Biochemist: What surface does this antibody Fv cover on its target, a STAS/SEC14 domain-containing protein from Spongiibacter?

The target sequence: MNYRPHGEHKLHCDDDIITAELLGTWNAEAAEHYGRDLRAHIRRLNGRPWARIIDLRSYELHTPEVIEMGKQFAAWAADNGCAFHCYIYSNALQRDTVKAMFEDISQARDEATTMEEAVEKCRRALARAAKASGDLQRR

The starting Fv: VH: QVQLQQSGAELVRPGASVTLSCKASGYSINLLSIHWVKQTPVHGLEWIGTILPAFNDTAYNQKFKGKAILTAGKSSSTAYMELRSLTSEDSAVYYCTGRRDHLNYWGQGTLVTVSA VL: DVVMTQTPLSLPVSLGDQASISCRSSQSLAGLVGYSNFHWYLQKPGQSPNLLIYKVSNRASGVPDRFSGSGSGTDFTLKISRVEAEDLGVYFCSQLVVEPLTFGGGTKLEIK

Backbone model:
């Protein structure tokens, strides 16, 4: 089935923080496009720890398959150096979407109401990680 | 309980292709990262590639690009690996292994023997 | 490619002994504490590999507490406090930090 993506994403990468704004109503094709774009950025980190911010404030609805894909992606991120997830949402439906995607994942995560709060939480998580790691710094 | 059931042993001729399967039961394959691993006495365990079935997205060890093709059937809960242009160096046991966070499952392995 | 070097290649023991297996990576696998994708597997005779220790030090479900993992950076260790007969087989380390994903060459734990 070759449906066009319904829903859009905007990625912004600030070194080791990757921010995704997810917009509209999503189908599987939109989730596939988002996953490819994000994986491309993460491969360039070559194993460095990173954090993600997911801004859901413009996110509306999704097909059931999108939740299943979201669950796989959350597990993949945890296995591929994601140290922290931070979600921004403005309503209960958006919050329930996050809850469903992380149902069986033991990964450090938090929520925020503003981008500034989300960035601060990610910076703290990454700073804690860098202090503990020591060897990840580029020489 | 989650199980990965692999297809049976294959005896094939040089130059042929073979497709191995790995069926997940007790868990949706769409929730697992599926890795394929080759085992020989000489080289030990070698990663061939990974498929994310929900995305049908793949990554390959450069050594196996062009040799292996990974696909998945979402509704059949089955991952597939095609091995192309077989030679005696392709004789091995091939495993599929599924991973989700701290959970990891291995198939029982499929012996492929390439013989004239 | 990250090379994973295991020592010893063979480790003969008597039942009840302590055992220690080393794995060294050719480059640092350091990440966040608890996020390093370094794992140990056990392959018992006639079986597929099974996960033993994940992310350096966490025992997989059903793995007895006589198994412990430790390490960071390039040096990792698996210890067995009291070897039992069911512990015999080949132990492999692995890294899932940098593609291509790589495995150590194995350490065979066997009875003297």
């Amino acid at each position: 089935m070759n449906y066009r993506p319904h829903g859009e994403h905007k990625l912004h990468c600030d070194d080791d923080i990757i921010t995704a704004e997810l917009l509209g109503t999503w189908n599987a094709e939109a989730a596939e496009h988002y996953g490819r774009d994000l994986r491309a950025h993460i491969r360039r980190l070559n194993g460095r720890p990173w954090a993600r911010i997911i801004d859901l404030r413009s996110y509306e609805l999704h097909t059931p398959e999108v939740i299943e894909m979201g669950k796989q992606f959350a597990a993949w991120a945890a296995d591929n150096g994601c140290a922290f997830h931070c979600y921004i949402y403005s309503n209960a439906l958006q919050r329930d979407t996050v809850k469903a995607m992380f149902e069986d994942i033991s990964q450090a995560r938090d929520e925020a109401t503003t981008m500034e709060e989300a960035v601060e939480k990610c910076r703290r998580a990454l700073a804690r990680a860098a202090k503990a790691s020591g060897d990840l710094q580029r020489r | 309980q989650v199980q990965l059931q692999q297809s049976g042993a294959e005896l094939v001729r040089p130059g042929a292709s073979v497709t191995l399967s790995c069926k997940a039961s007790g868990y949706s394959i769409n929730l697992l990262s599926i890795h394929w691993v080759k085992q020989t006495p000489v080289h030990g365990l070698e990663w061939i590639g990974t498929i994310l079935p929900a995305f049908n997205d793949t990554a390959y060890n450069q050594k196996f690009k062009g040799k292996a093709i990974l696909t998945a059937g979402k509704s059949s809960s089955t991952a597939y690996m095609e091995l192309r242009s077989l030679t005696s160096e392709d004789s091995a046991v091939y495993y599929c292994t599924g991973r989700r966070d701290h959970l990891n499952y291995w198939g029982q392995g499929t012996l492929v023997t390439v013989s004239a | 490619d990250v090379v994973m070097t295991q020592t010893p290649l063979s480790l003969p023991v008597s039942l009840g002994d302590q055992a220690s297996i080393s794995c060294r990576s050719s480059q640092s696998l350091a990440g966040l504490v608890g996020y390093s994708n370094f794992h140990w597997y056990l392959q018992k005779p006639g079986q597929s590999p099974n996960l033993l220790i994940y992310k350096v030090s966490n025992r997989a479900s059903g793995v007895p507490d006589r198994f412990s993992g430790s390490g960071s950076g390039t040096d990792f260790t698996l210890k067995i406090s009291r070897v039992e007969a069911e512990d015999l087989g080949v132990y492999f380390c692995s890294q899932l930090v940098v593609e291509p994903l790589t495995f150590g060459g194995g350490t065979k734990l066997e009875i003297k």

Structural biologist: A largely helical face, mixing charged and hydrophobic residues, from Glu65 to Asp79 and from Ala31 to Arg39, plus nearby loops. Every structure and outcome here is computed in silico, and none is measured. Numbering runs sequentially along each chain rather than following an antibody scheme.

Biochemist: The first step is heavy-chain arginine 100 to tyrosine, in CDR-H3. What does the arginine touch?

Structural biologist: It forms a salt bridge with the target's Asp104, rests on Ala75 and hydrogen-bonds to the Lys71 backbone. With tyrosine, predicted affinity rises, and this design becomes the incumbent, the one to beat. The ring lies against the target's Ala75 and Ile105, suggesting that covering this hydrophobic patch is worth more than the salt bridge.

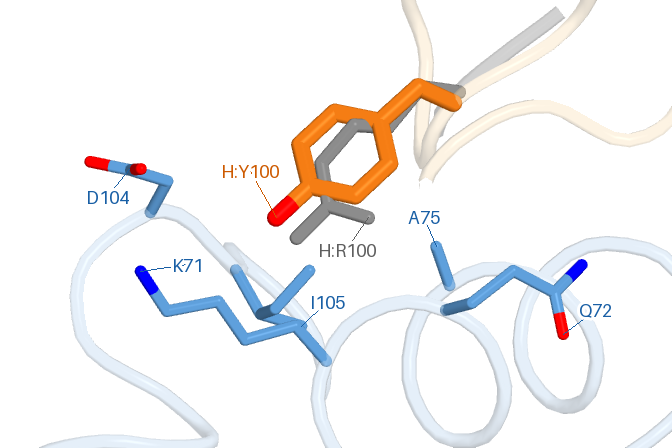
Heavy-chain arginine 100 (gray) to tyrosine (orange), with the target's Lys71, Ala75, Asp104 and Ile105 in blue. Each close-up shows one of several predicted models, with close polar atoms joined by dashes; the text follows the consensus of the predictions, so the two can differ.

Biochemist: What about heavy-chain serine 33 to histidine, in CDR-H1?

Structural biologist: Ser33 hydrogen-bonds to the target's Gln72. The variant ranks far worse, and its position on the target is uncertain. A ring may fit poorly where a small hydroxyl serves.

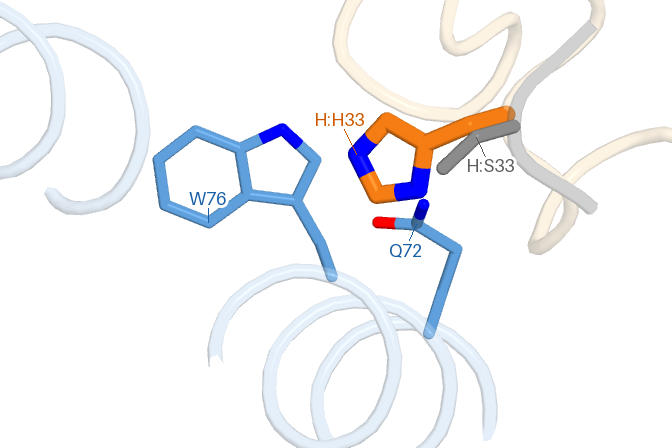
Heavy-chain serine 33 to histidine, overlaid on the earlier pose near the target's Gln72 and Trp76.

Biochemist: And light-chain tyrosine 35 to aspartate, in CDR-L1?

Structural biologist: In the incumbent, Tyr35 has no consistent contact with the target. Even so, computed binding goes down sharply. Aspartate has none either, so the contacts don't explain the loss.

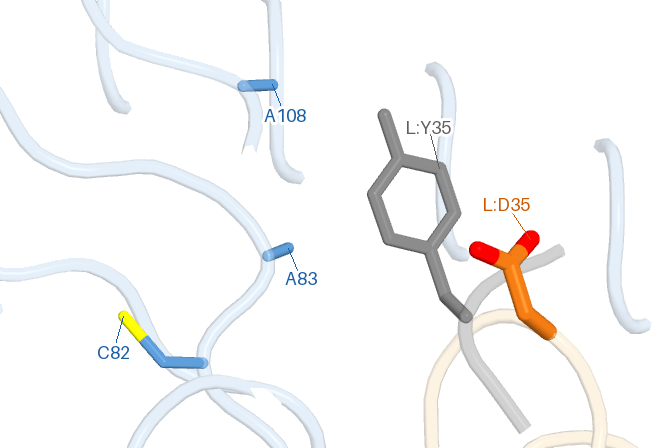
Light-chain tyrosine 35 to aspartate, with the target's Cys82, Ala83 and Ala108.

Biochemist: How does heavy-chain serine 28 to aspartate fare?

Structural biologist: This CDR-H1 serine hydrogen-bonds to the target's Glu68. Predicted affinity falls steeply, and no reliable pose emerges. The mutation replaces a hydrogen-bond donor with a negative charge, which the glutamate probably repels.

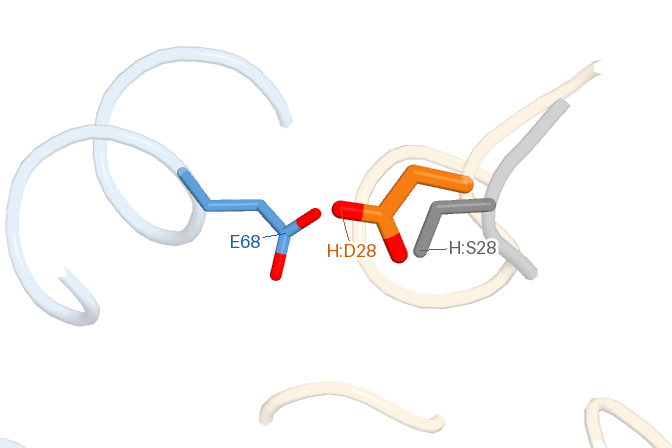
Heavy-chain serine 28 to aspartate, overlaid on the earlier pose beside the target's Glu68.

Biochemist: Back in CDR-H3, what happens with heavy-chain aspartate 101 to tyrosine?

Structural biologist: Asp101 touches the target's Ile105 and hydrogen-bonds to Ser106. The mutation ranks better and is carried forward. Tyr101 keeps the bond to the Ser106 backbone and covers the target's Ala78 as well as Ile105, while heavy-chain Tyr100 trades Ile105 for a hydrogen bond to the target's Asp104. An uncharged ring likely suits this nonpolar patch, especially with the target's Asp79 nearby.

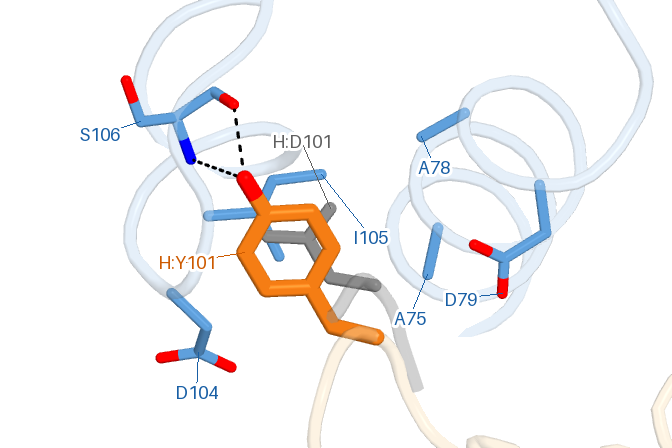
Heavy-chain aspartate 101 to tyrosine, with the target's Ala78, Asp79, Ile105 and Ser106.

Biochemist: What does heavy-chain asparagine 30 to serine do?

Structural biologist: Asn30 leans on the target's Glu68 and hydrogen-bonds to it. Computed binding holds about level, so the incumbent stays. Serine keeps the contact without the bond, which therefore seems dispensable.

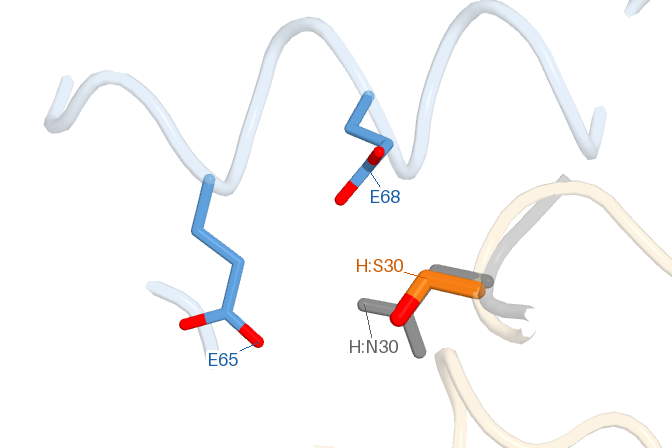
Heavy-chain asparagine 30 to serine, with the target's Glu65 and Glu68.

Biochemist: In CDR-H2, what about heavy-chain phenylalanine 55 to methionine?

Structural biologist: Phe55 nestles among the target's Ala31, Glu32, Gly35, Arg39, Met69 and Gln72. Predicted affinity falls. The pose shifts, and methionine packs only against Met69, with a backbone hydrogen bond to Gln72. A flexible chain apparently fills this space less well than a flat ring.

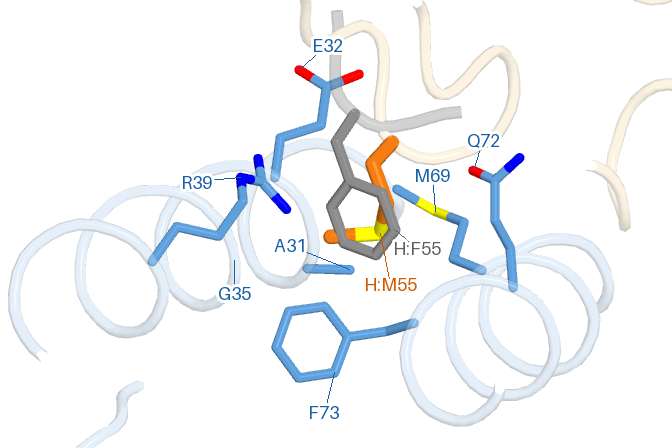
Heavy-chain phenylalanine 55 to methionine, with the target's Ala31, Glu32, Gly35, Met69 and Gln72.

Biochemist: And heavy-chain leucine 31 to asparagine?

Structural biologist: Leu31 lies against the target's Glu68 and Lys71. This step ranks far worse. Asparagine hydrogen-bonds to Glu68, but the packing disappears, and heavy-chain Ser28 and Asn30 lose their own bonds to that glutamate. Charged side chains have nonpolar stems, and leucine may steady the loop by resting on them.

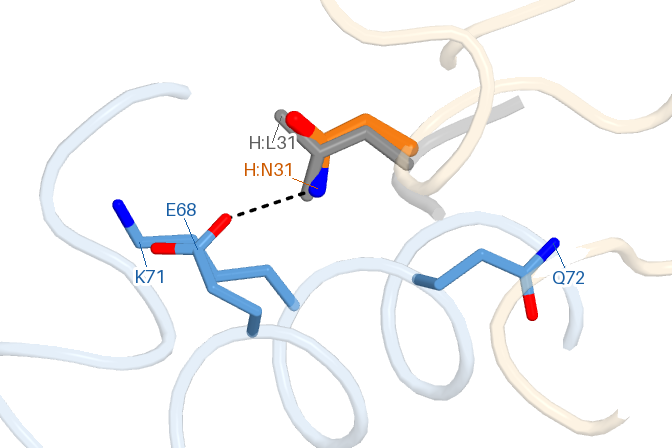
Heavy-chain leucine 31 to asparagine, with the target's Glu68, Lys71 and Gln72.

Biochemist: Suppose we take heavy-chain tyrosine 100 to lysine?

Structural biologist: Tyr100 now contacts the target's Ala75 and Asp104, hydrogen-bonding to the latter. Computed binding goes down a long way, and the variant cannot be placed with confidence. Lysine could in principle pair with Asp104, but charge seems a poor substitute for the ring.

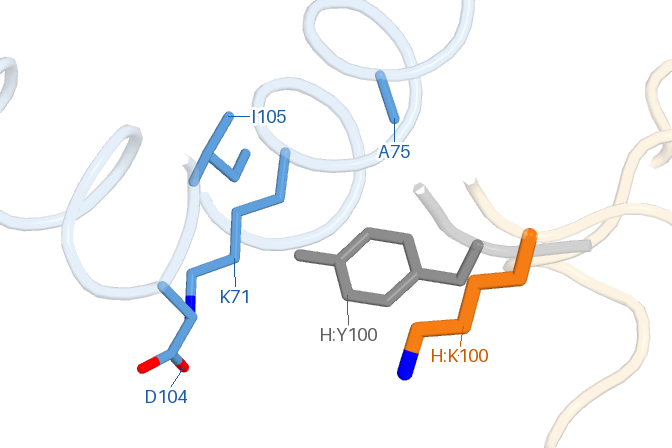
Heavy-chain tyrosine 100 to lysine, with the target's Lys71, Ala75, Asp104 and Ile105.

Biochemist: Over in CDR-L3, what about light-chain proline 100 to arginine?

Structural biologist: The proline makes no stable contact with the target. Predicted affinity rises, giving a new incumbent. Arginine makes none either, but heavy-chain Tyr101 gains contact with the target's Ala74 and Ala75, exchanging its bond to the Ser106 backbone for one to the Ala75 backbone. The effect may be indirect, through the way the loops settle, though the contacts don't establish that.

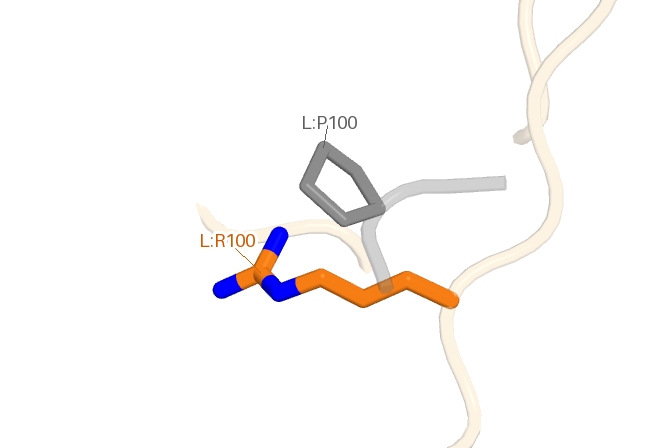
Light-chain proline 100 to arginine, with no target residue near enough to be shown.

Biochemist: Next door, how does light-chain glutamate 99 to aspartate compare?

Structural biologist: Glu99 touches the target's Arg43 and Trp76, forming a salt bridge with the arginine. The two designs rank about equally, and glutamate stays. The shorter aspartate loses the bridge but hydrogen-bonds to the target's Trp76 and, through its backbone, to Asn80, which may compensate.

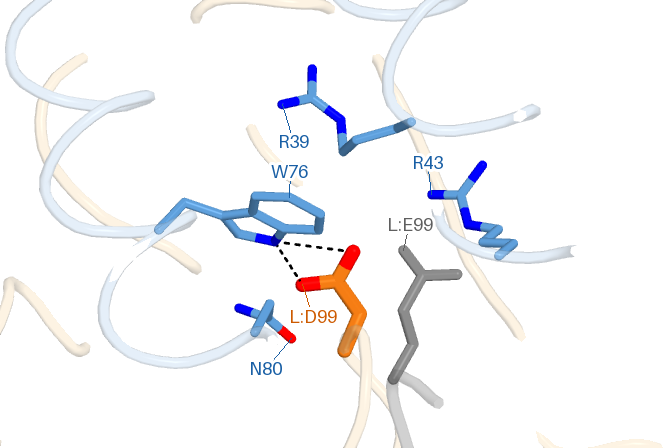
Light-chain glutamate 99 to aspartate, with the target's Arg43, Trp76 and Asn80.

Biochemist: What about heavy-chain phenylalanine 55 to tyrosine?

Structural biologist: Phe55 occupies the same site, now also touching the target's Phe73 but not Arg39. Predicted affinity is essentially unchanged, so phenylalanine remains. Tyrosine keeps most of the packing and adds a hydrogen bond to the target's Met69 backbone. Given the methionine result, the ring appears to be what matters.

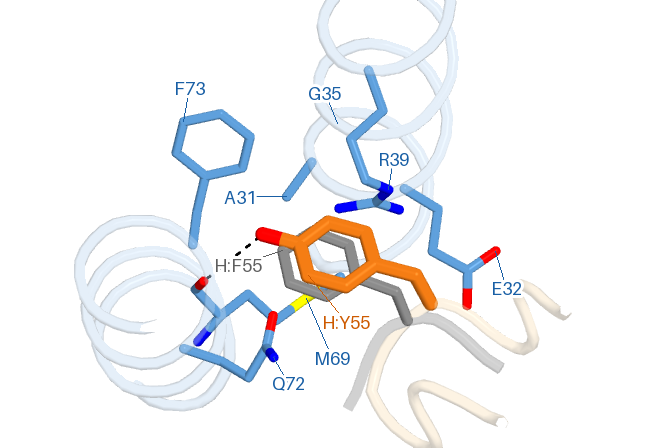
Heavy-chain phenylalanine 55 to tyrosine, with the target's Ala31, Gly35, Arg39, Met69 and Phe73.

Biochemist: And heavy-chain tyrosine 101 to glutamate?

Structural biologist: Tyr101 spans the target's Ala74, Ala75, Ala78, Ile105 and Gln107, hydrogen-bonding to Gln107 and the Ala75 backbone. Predicted affinity falls heavily. Glutamate only grazes the surface, and heavy-chain Asn30 and Leu31 lose contact with the target's Glu68. Like the original aspartate, it probably covers the patch poorly and brings negative charge too near the target's Asp79.

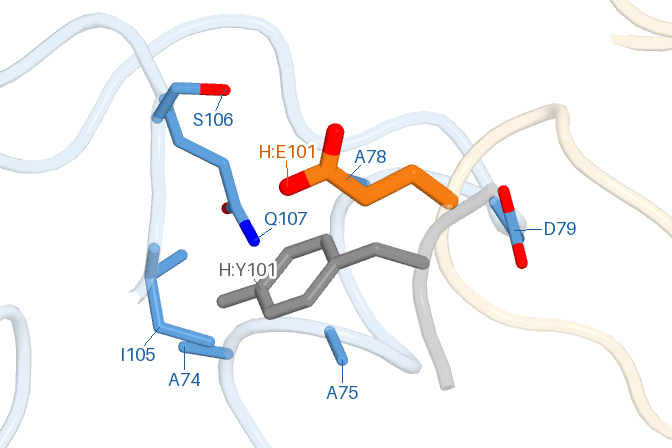
Heavy-chain tyrosine 101 to glutamate, with the target's Ala75, Ala78, Asp79, Ile105 and Gln107.

Biochemist: How about light-chain glycine 31 to methionine?

Structural biologist: Gly31 just brushes the target's Gly47, Pro49 and Ser133. Computed binding hardly moves, and the incumbent stands. Methionine skims the same residues, so its extra bulk seems to find little to grip.

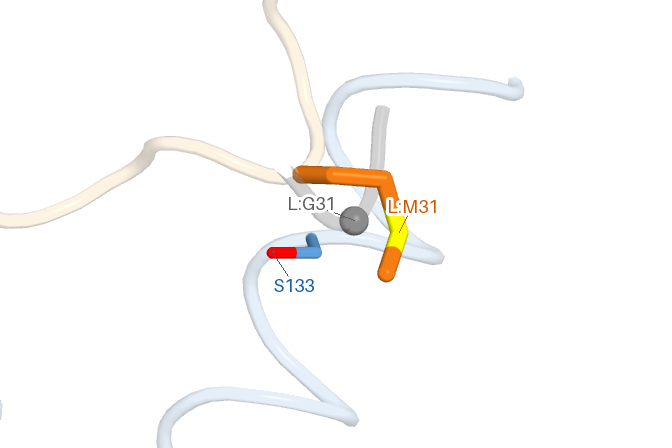
Light-chain glycine 31 to methionine, near the target's Ser133.

Biochemist: What happens with heavy-chain tyrosine 100 to methionine?

Structural biologist: The tyrosine still rests on the target's Ala75 and hydrogen-bonds to Asp104. Methionine ranks far worse. It makes only glancing contact with the target's Ala75 and Asp79, and heavy-chain Ser28 and Asn30 let go of the target's Glu68. Hydrophobicity alone seems insufficient. Taken with arginine and lysine, this points to a need for the rigid ring, perhaps with its hydroxyl.

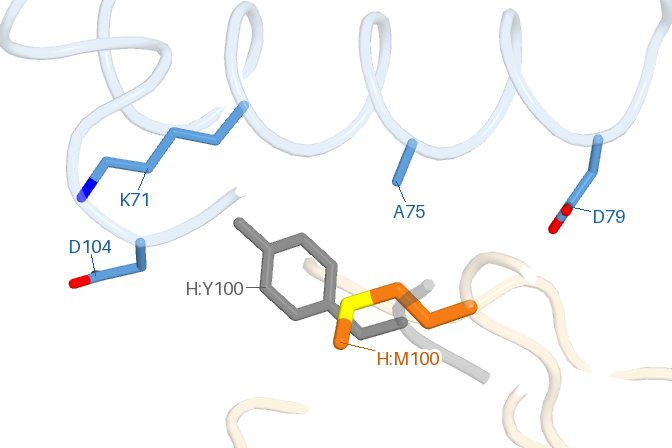
Heavy-chain tyrosine 100 to methionine, with the target's Ala75, Asp79 and Asp104.

Biochemist: And its neighbor, heavy-chain tyrosine 101 to methionine?

Structural biologist: Tyr101 covers the target's alanine patch, Ile105 and Gln107, as before. Computed binding goes down, though less than with glutamate. Methionine retains the target's Ala75 and Ile105 but loses the other packing and the hydrogen bonds. Nonpolar contact probably does part of the job, with tyrosine adding breadth and polar anchoring.

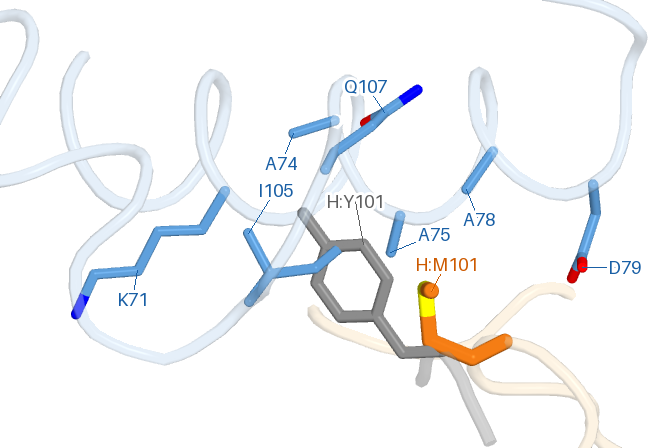
Heavy-chain tyrosine 101 to methionine, with the target's Ala74, Ala75, Ala78, Ile105 and Gln107.

Biochemist: What about heavy-chain serine 33 to phenylalanine?

Structural biologist: Ser33 still hydrogen-bonds to the target's Gln72. The mutation ranks worse. Phenylalanine reaches the target's Ala75, Trp76 and Asp79, but the serine's bond is gone, and heavy-chain Tyr100 loses the target's Asp104. As histidine also suggests, a ring here may crowd the interface, even when it makes new contacts.

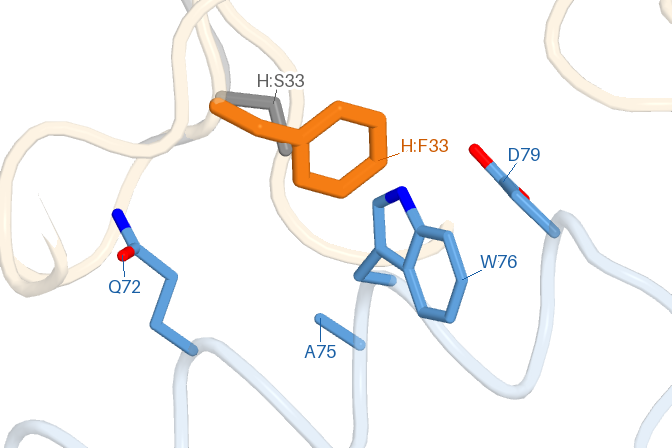
Heavy-chain serine 33 to phenylalanine, with the target's Gln72, Ala75, Trp76 and Asp79.

Biochemist: Which design comes out best overall?

Structural biologist: The one combining heavy-chain arginine 100 to tyrosine, heavy-chain aspartate 101 to tyrosine and light-chain proline 100 to arginine. It ranks far better than the start and has a confidently predicted interface, though whether it really binds is unknown.

Its sequence: VH: QVQLQQSGAELVRPGASVTLSCKASGYSINLLSIHWVKQTPVHGLEWIGTILPAFNDTAYNQKFKGKAILTAGKSSSTAYMELRSLTSEDSAVYYCTGRYYHLNYWGQGTLVTVSA VL: DVVMTQTPLSLPVSLGDQASISCRSSQSLAGLVGYSNFHWYLQKPGQSPNLLIYKVSNRASGVPDRFSGSGSGTDFTLKISRVEAEDLGVYFCSQLVVERLTFGGGTKLEIK

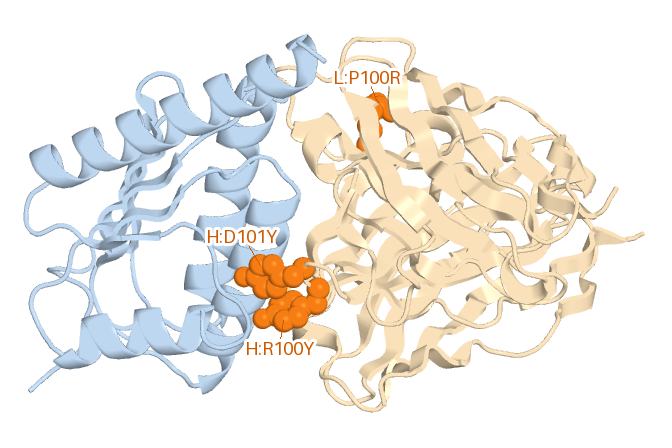
The final complex, with the target in pale blue, the binder in pale orange and the mutated side chains as orange spheres.

Biochemist: So what does this target want from a binder?

Structural biologist: The predictions favor aromatic rings at three heavy-chain positions: tyrosines at 100 and 101, over the target's Ala75, Ala78, Asp104 and Ile105, and phenylalanine or tyrosine at 55, between the target's Gly35 and Met69. They also favor heavy-chain Leu31 against the target's Glu68 and Lys71, with small hydrogen-bonding serines at 28 and 33. Salt bridges from heavy-chain Asp57, Lys74 and Arg99 to the target's Arg39, Glu65 and Asp79 are present but untested. On the light chain, Arg100 and Tyr35 are favored for less clear reasons, while positions 31 and 99 tolerate the mutations tried, as does heavy-chain 30.

The predictions argue against acidic residues at heavy-chain 28 and 101 or light-chain 35. On the heavy chain, they also disfavor rings at 33, asparagine at 31, methionine in place of any of the three aromatics, and a positive charge in place of Tyr100.